Redesigning a minibinder for an NlpC/P60 domain

The target is an NlpC/P60 domain-containing protein from Pseudomonadota.

Target sequence: MSEETERALIVSEARRWIGTPYHQCADVLGAGVDCGMLLVRVFVDTGLCVPFDPRPYASDWHLHRSEERYLGFVFDRCREVDVPGPGDIVVFKYGRCYAHGGIITKTDPLTFVHAYSLARAVIEERLGQNAQLDQAKRSRRFFSYWASEDKETS

Starting binder: GLMEKIEKILDEIDELYEKVSKSGEVDEDEKIQQQMLSVEAYDLIEELEEEGISEEESAKLKEKLDKKLDKLNEAYEKAEEKANQ

This is the structural model for those sequences.
């Protein structure tokens, strides 16, 4: 399967979750999900990632003591990119660690799907228009499943 | 200012802790409130850092906040375990 097709599959799967209620530690389409489990469900259920479950994690998932206990699986499985494409992951620093994230669904304008506690649901919205997430000082990074580690030299 | 806002958030975290300690229960609104207070407190501390408080002062505020949040989180975890039984 080509990278382009895999990216479209991730975007399509992420959009299926729109409207699912926000519930901490849940992972059930239409019934409840949090931001971390949304990422897990989308990448595992499409078959791109080998099944895994990062749970249980604390209810204050954004505050673990400079340890990436919540979104560490993103850093383990993806590489950081400067310019995101569809299917890439955006993460935001809350306090001491990267504790919120979503899936980029398009790039013009940059748009992402996330399970967002203040909206009480999975929503799709433009990056740059969320008062909590888009504060100038909040660290924000992009990661890609397709940006492999070192390339094999030709 | 910013210190007054941070102290108010610390007090609100204490109030959440006292409530769950007394009732043994927590609902989704309270978990979201804890999340919001936590994020706002760290954002305000970072704002103080930009205004020039020392690294030592910042670390002390973060440690105080972390201790209160760890206590609250532990109480919420216990309340959730009880609700699942």
């Amino acid at each position: 399967m080509s990278e382009e097709t895999e990216r479209a599959l991730i975007v399509s799967e992420a959009r299926r979750w729109i409207g699912t209620p926000y519930h901490q530690c849940a992972d059930v389409l239409g019934a409840g999900v949090d931001c971390g489990m949304l990422l897990v469900r989308v990448f595992v259920d499409t078959g791109l990632c080998v099944p895994f479950d990062p749970r249980p994690y604390a209810s204050d998932w954004h505050l673990h003591r400079s340890e990436e206990r919540y979104l560490g699986f993103v850093f383990d499985r993806c590489r950081e990119v400067d310019v995101p494409g569809p299917g890439d992951i955006v993460v935001f620093k809350y306090g001491r660690c990267y504790a919120h994230g979503g899936i980029i669904t398009k790039t013009d304008p940059l748009t992402f799907v996330h399970a967002y506690s203040l909206a009480r649901a999975v929503i799709e919205e433009r990056l740059g228009q969320n008062a909590q997430l888009d504060q100038a000082k909040r660290s924000r990074r992009f990661f890609s499943y397709w940006a492999s580690e070192d390339k094999e030299t030709s | 200012g910013l210190m007054e806002k941070i102290e108010k958030i610390l007090d609100e975290i204490d109030e959440l802790y006292e409530k769950v300690s007394k009732s043994g229960e927590v609902d989704e609104d309270e978990k979201i409130q804890q999340q919001m207070l936590s994020v706002e407190a760290y954002d305000l501390i970072e704002e103080l850092e930009e205004e020039g408080i020392s690294e030592e002062e910042s670390a002390k505020l973060k440690e105080k906040l972390d201790k209160k949040l760890d206590k609250l989180n532990e109480a919420y975890e216990k309340a959730e375990e009880k609700a699942n039984q």

All structures and binding outcomes here are computed predictions, and none has been measured.

What does p.Ser38Asn + p.Glu46Tyr do to the starting binder? Its Ser38 rests against target Leu63, while Glu46 grazes target Gly95 and Lys137.

Result: Computed binding goes down, and the starting design remains the current lead. The variant has no reliable modelled position on the target, so contacts cannot explain the loss.

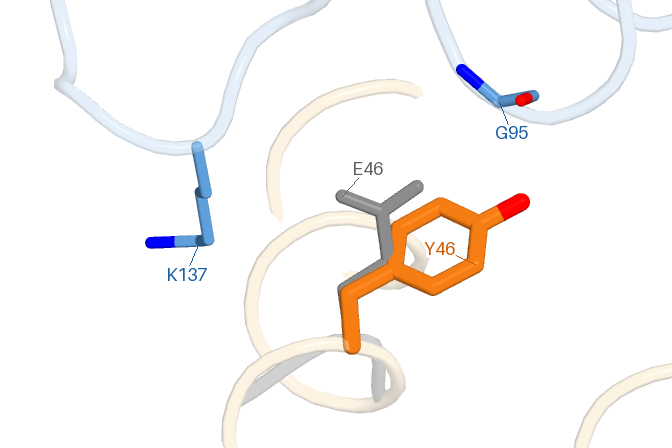
p.Glu46Tyr overlaid on the earlier pose near target Gly95 and Lys137, with the old side chain gray, the new one orange and target residues blue. Here and below, any dashes link polar atoms that lie close in one sampled model; the discussion ignores those that don't recur across predictions.

What about p.Glu28Asp + p.Lys31Gln? Binder Glu28 brushes the target loop at Tyr22, His23 and Gln24, and Lys31 just reaches that same Gln24.

Result: Predicted binding is about level, and neither substitution is kept. Asp28 hydrogen-bonds to target His23, but binder Tyr42 loses contact with target Leu63, perhaps offsetting it.

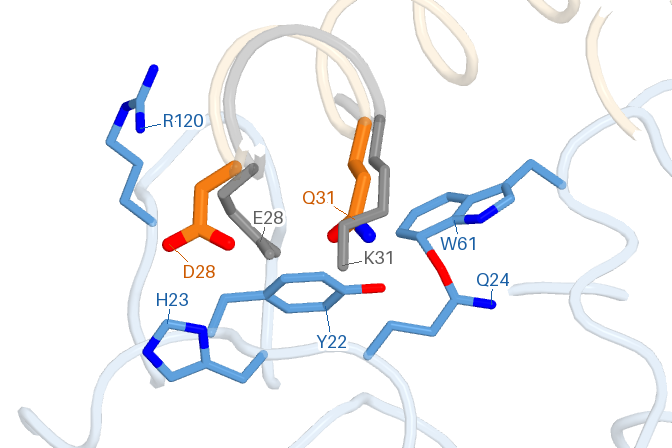
p.Glu28Asp + p.Lys31Gln beside target Tyr22, His23 and Gln24.

How does p.Val39Ala + p.Tyr42Lys + p.Glu46Ala fare? On the binder's second helix, Val39 meets target Tyr94, Tyr42 lies against target Leu63, Gly95 and Arg96, and Glu46 is peripheral.

Result: The variant is far inferior by the score. Its placement is uncertain, but shrinking Val39 and trading an aromatic ring for a positive charge near Arg96 could cost packing and add repulsion.

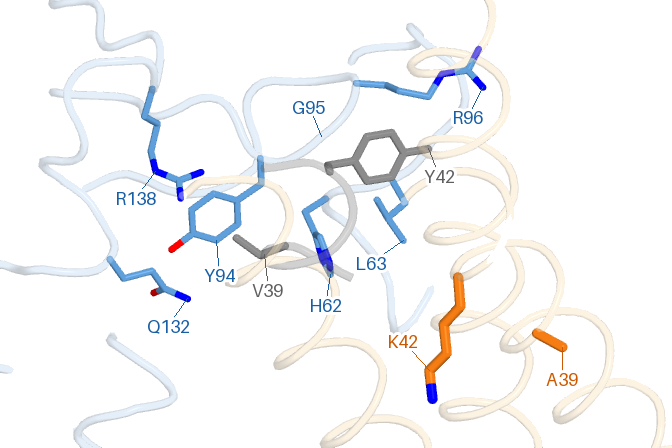
p.Val39Ala + p.Tyr42Lys overlaid on the earlier pose near target Leu63, Tyr94 and Arg96.

What follows from p.Glu46Thr + p.Asp66Tyr + p.Asn73Lys? Beyond the lightly engaged Glu46, this alters the binder's third helix, where Asp66 forms a salt bridge with target Arg96 and Asn73 hydrogen-bonds to target Ser59 and touches Asp60.

Result: The combination is expected to hurt and is dropped. No dependable pose emerges, though removing the charge that pairs with Arg96 may contribute.

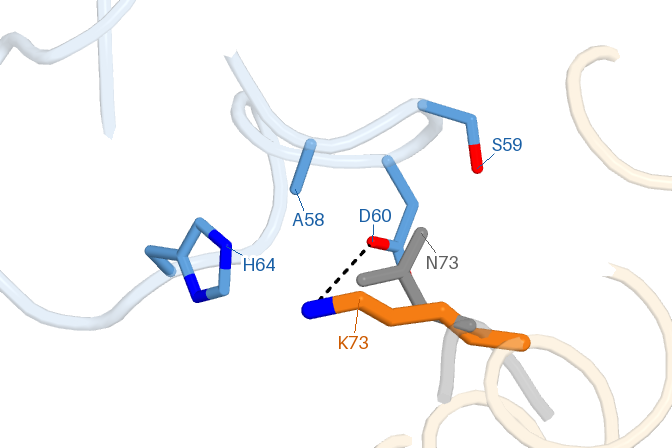
p.Asn73Lys near target Ser59, Asp60 and His64.

And p.Gln35His + p.Glu46Asp + p.Glu47Lys? Binder Gln35 contacts target His62 and hydrogen-bonds to target Ser117. Both glutamates skim target Lys137.

Result: Computed binding goes down, leaving the current lead in place. The geometry is unresolved, but a rigid histidine ring may not reach Ser117 as glutamine does.

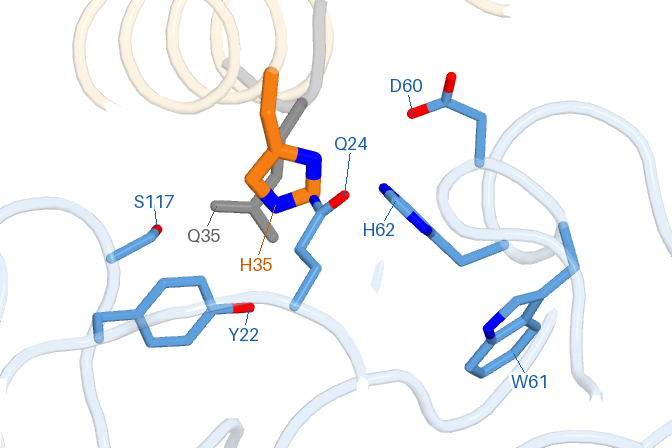
p.Gln35His near target Trp61, His62 and Ser117.

What happens with p.Glu28Met + p.Gln35Glu + p.Asn73Gly? Binder Glu28 sits loosely by the target's Tyr22 loop, while Gln35 and Asn73 hydrogen-bond to target Ser117 and Ser59, respectively.

Result: Computed binding goes up, and this variant becomes the current lead. Met28 settles against target Tyr22. Glu35 keeps the Ser117 bond and adds a hydrogen bond and packing with target Tyr94, while Gly73 gives up the Ser59 bonds. Binder Asp70 also no longer sits close to the like-charged target Asp60. A carboxylate accepting bonds from two hydroxyls is a plausible benefit, but no substitution is tested alone.

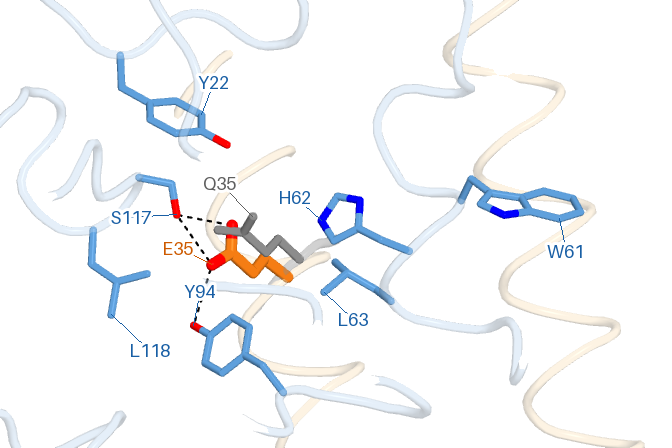
p.Gln35Glu among target His62, Tyr94 and Ser117.

How does this lead respond to p.Ile32Lys + p.Glu46Leu + p.Leu69Ala? Binder Ile32 nestles against target Ser117, Leu118 and Arg120. Glu46 now pairs with target Lys93, and Leu69 has no consistent partner.

Result: The set is expected to hurt badly. No trustworthy pose is available, but lysine would put a positive charge in a packed site beside Arg120, and leucine cannot keep the Lys93 salt bridge.

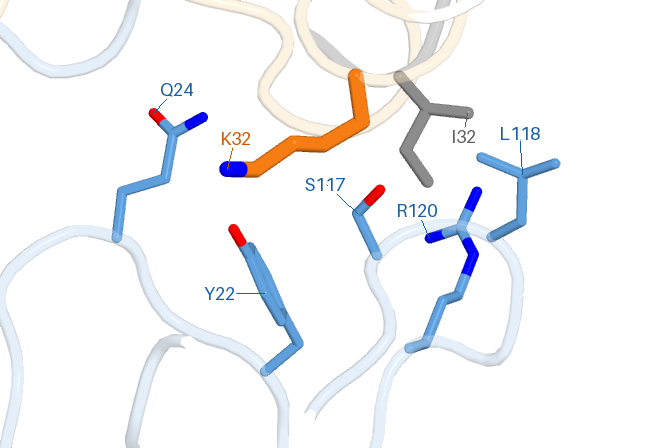
p.Ile32Lys overlaid on the earlier pose near target Ser117, Leu118 and Arg120.

What is the effect of p.Asp43Glu + p.Lys62Glu? Binder Asp43 forms a salt bridge with target Arg138, and Lys62 lies against target Arg96.

Result: Computed binding hardly moves, so the current lead stays. Glu43 pairs with both target Lys137 and Arg138 and bonds to the Gly95 backbone. Binder Glu62 and Glu49 pair with Arg96, but Asp66 lets go of it, and Met28 and Tyr42 lose some packing. The new contacts seem to replace old ones without adding much.

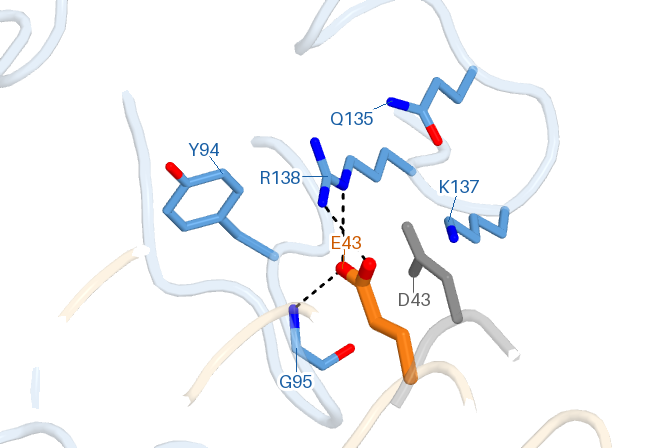
p.Asp43Glu near target Gly95, Lys137 and Arg138.

Where does p.Met28Phe + p.Asp43Gln + p.Glu80Ala land? Binder Met28 touches target Tyr22, Asp43 pairs with target Arg138, and Glu80 grazes target Ser59.

Result: It is far inferior by the score and cannot be placed with confidence. A rigid ring at 28 might fit poorly, or glutamine might be badly shaped for position 43, but the cause remains open.

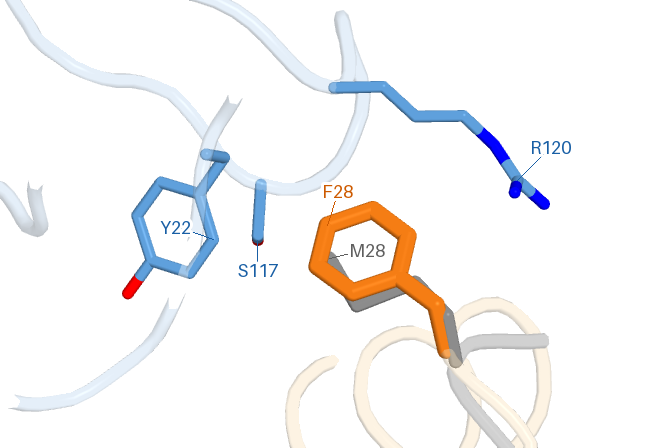
p.Met28Phe overlaid on the earlier pose near target Tyr22, Ser117 and Arg120.

What about p.Asp43Glu + p.Glu47Asp + p.Glu80Arg? Binder Asp43 holds target Arg138, while Glu47 and Glu80 only brush target Lys137 and Ser59, respectively.

Result: Predicted binding is essentially unchanged, and nothing carries forward. Glu43 retains Arg138 and bonds to the target's Gly95 backbone, while binder Asp47 and Glu46 pair with Lys137. Again, extra salt bridges to this loop bring no clear gain, possibly because water competes for them.

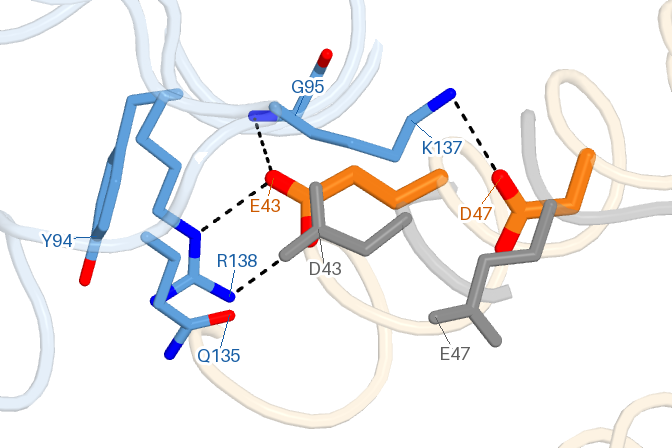
p.Asp43Glu + p.Glu47Asp beside target Gly95, Lys137 and Arg138.

How does p.Ile9Leu + p.Glu35Met + p.Asp70Glu compare? Binder Ile9 has no regular target contact, Glu35 bonds to target Tyr94 and Ser117, and Asp70 pairs with target Arg65.

Result: Computed binding goes down sharply, with no reliable pose. Methionine cannot reproduce the carboxylate's hydrogen bonds, a likely cost, although the other substitutions may share responsibility.

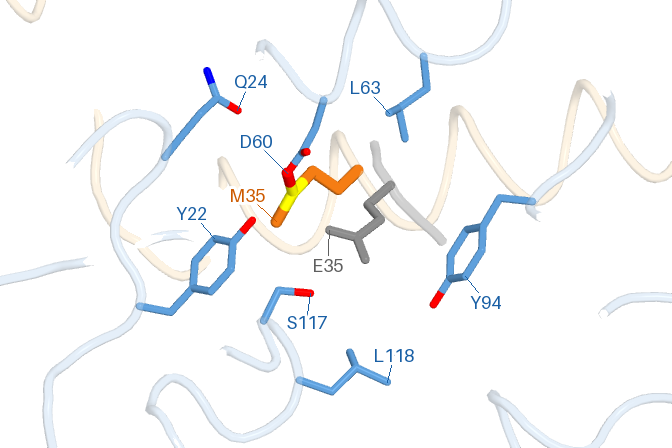
p.Glu35Met near target Tyr94, Ser117 and Leu118.

What does p.Glu35Gln + p.Asp70Glu do? It revisits the binder's links from Glu35 to target Tyr94 and Ser117, and from Asp70 to target Arg65.

Result: The pair is expected to hurt. Gln35 keeps Ser117 and touches target Leu63 but loses Tyr94. Glu70 loses its salt bridge and merely skims target His64. Either loss could explain the decline.

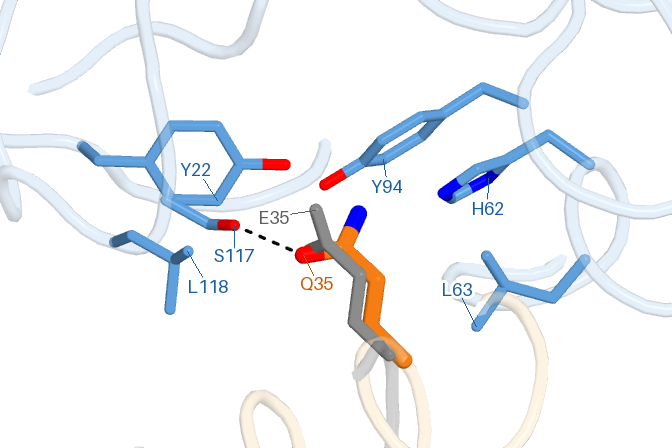
p.Glu35Gln among target Leu63, Tyr94 and Ser117.

And p.Glu35Val + p.Tyr42Phe? Binder Glu35 spans target Tyr94 and Ser117, while Tyr42 leans on target Gly95 and Arg96.

Result: By the score, this variant is far inferior, and the current lead stands. Its pose is uncertain. Short, nonpolar valine cannot bond to either target hydroxyl, though removing Tyr42's own hydroxyl may also matter.

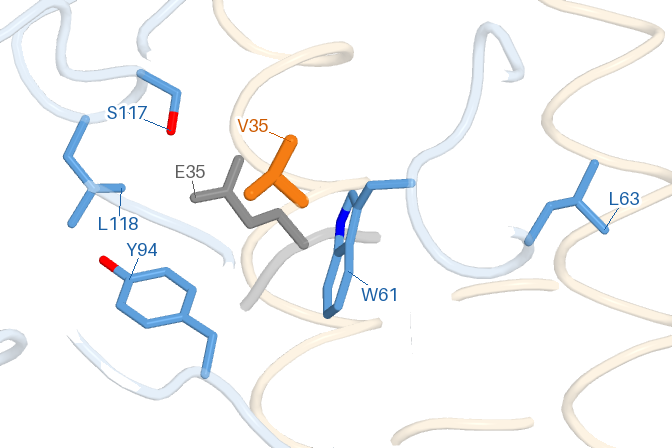
p.Glu35Val near target Leu63, Tyr94 and Ser117.

What comes of p.Ser38Asn + p.Ala83Leu? In the current lead, Ser38 only just reaches target Leu63, and Ala83 has no lasting target contact.

Result: The pair is expected to help and is carried forward. Asn38 fits against Leu63 and hydrogen-bonds to its backbone, while Leu83 remains unengaged. The longer reach of asparagine is the likelier explanation, though leucine could act within the binder.

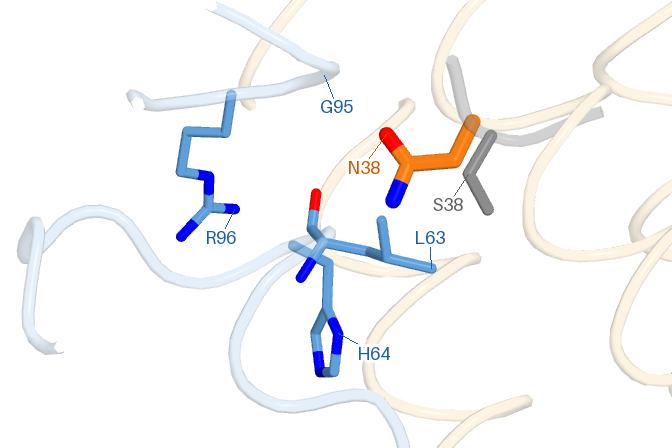
p.Ser38Asn beside target Leu63 and His64.

How does p.Asp43Asn + p.Glu46Tyr fare? Binder Asp43 now contacts target Lys137 as well as pairing with Arg138, and Glu46 pairs with target Lys93.

Result: The variant is superior by the score and becomes the current lead. Asn43 hydrogen-bonds to target Gln132 and Arg138, while Tyr46 lies against target Gln135, Lys137 and Arg138. The binder shifts, bringing Met28 to target His23 and Ile32 to target Tyr22. An amide that both donates and accepts hydrogen bonds, plus a ring to cover long side chains, may suit this loop better than two charges. Asn38 and Tyr46 together lowered computed binding in the starting design, so their value appears to depend on the surrounding sequence.

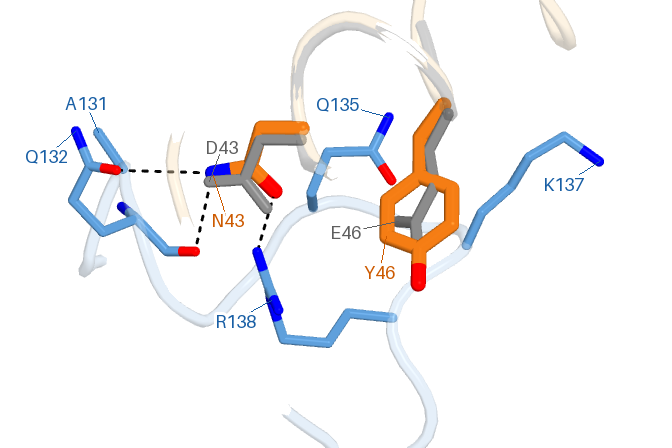
p.Asp43Asn + p.Glu46Tyr near target Gln132, Gln135, Lys137 and Arg138, with the old binder overlaid on the new pose.

What happens with p.Glu25Lys + p.Gln34Leu + p.Tyr76Gln? Binder Glu25 sits in a loop without a steady partner, Gln34 rests on target His62, and Tyr76 brushes target Ser59.

Result: Computed binding goes down, and the variant is set aside. Leu34 contacts target Leu63 instead of His62. Despite gains elsewhere, binder Met28 loses target His23, and Lys31 loses target Gln24 and Ser59, suggesting that this end of the helix is less well seated.

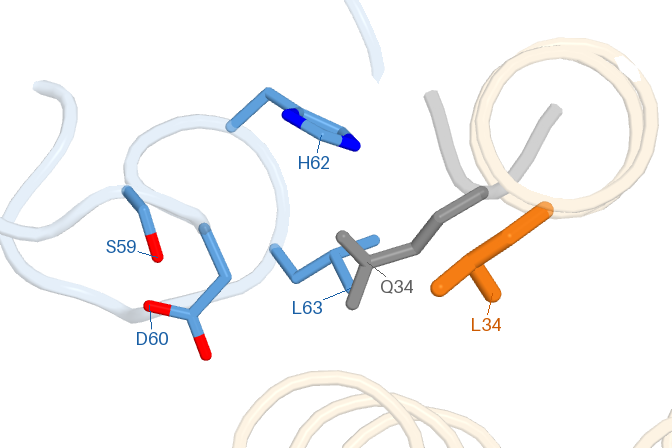
p.Gln34Leu near target His62 and Leu63.

What about p.Asn38Asp + p.Glu40Gln + p.Leu69Tyr? Binder Asn38 now hydrogen-bonds to target His62, Glu40 grazes target Gln132, and Leu69 meets target Leu63.

Result: These substitutions are expected to hurt and are not kept. Tyr69 and Gln40 retain their predecessors' contacts, but Asp38 loses His62, and binder Asn43 loses a bond to Gln132. Position 38 may need a neutral amide, although that change is not isolated.

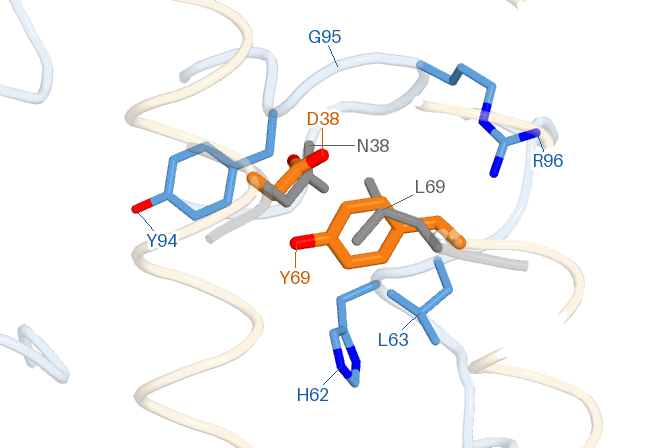
p.Asn38Asp + p.Leu69Tyr near target His62, Leu63 and Tyr94.

The best design overall carries p.Glu28Met + p.Gln35Glu + p.Ser38Asn + p.Asp43Asn + p.Glu46Tyr + p.Asn73Gly + p.Ala83Leu. Its computed binding is far above the starting design's, and its interface is confidently predicted.

Final binder: GLMEKIEKILDEIDELYEKVSKSGEVDMDEKIQQEMLNVEAYNLIYELEEEGISEEESAKLKEKLDKKLDKLGEAYEKAEEKLNQ

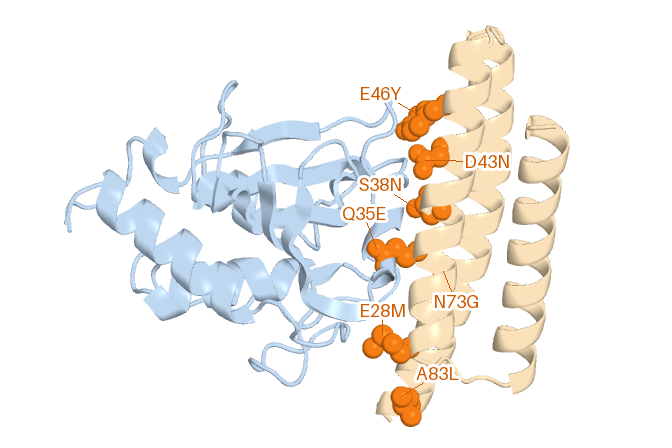
The final complex, with the target pale blue, the binder pale orange and side chains that differ from the start as orange spheres.

The predictions favor an interface carried by the binder's second helix. At its center, they prefer glutamate at 35 against target Tyr94 and Ser117, with neutral amides at 34 and 38 beside target His62. Nonpolar Met28, Ile32, Met36 and Val39 cover the target's Tyr22 loop, Leu118 and Tyr94, while Tyr42 rests on target Gly95. For the target loop from Gln132 to Arg138, a short amide at 43 together with an aromatic ring at 46 is favored. Binder Asp29 pairs with target Arg120, Glu49 with target Lys137, and third-helix Asp66 and Asp70 with target Arg96.

The predictions disfavor variants with a nonpolar residue at 35, lysine at 32 or 42, phenylalanine at 28 or aspartate at 38, and they show little reward for piling on salt bridges. Because every variant combines substitutions, these single-position preferences remain inferences.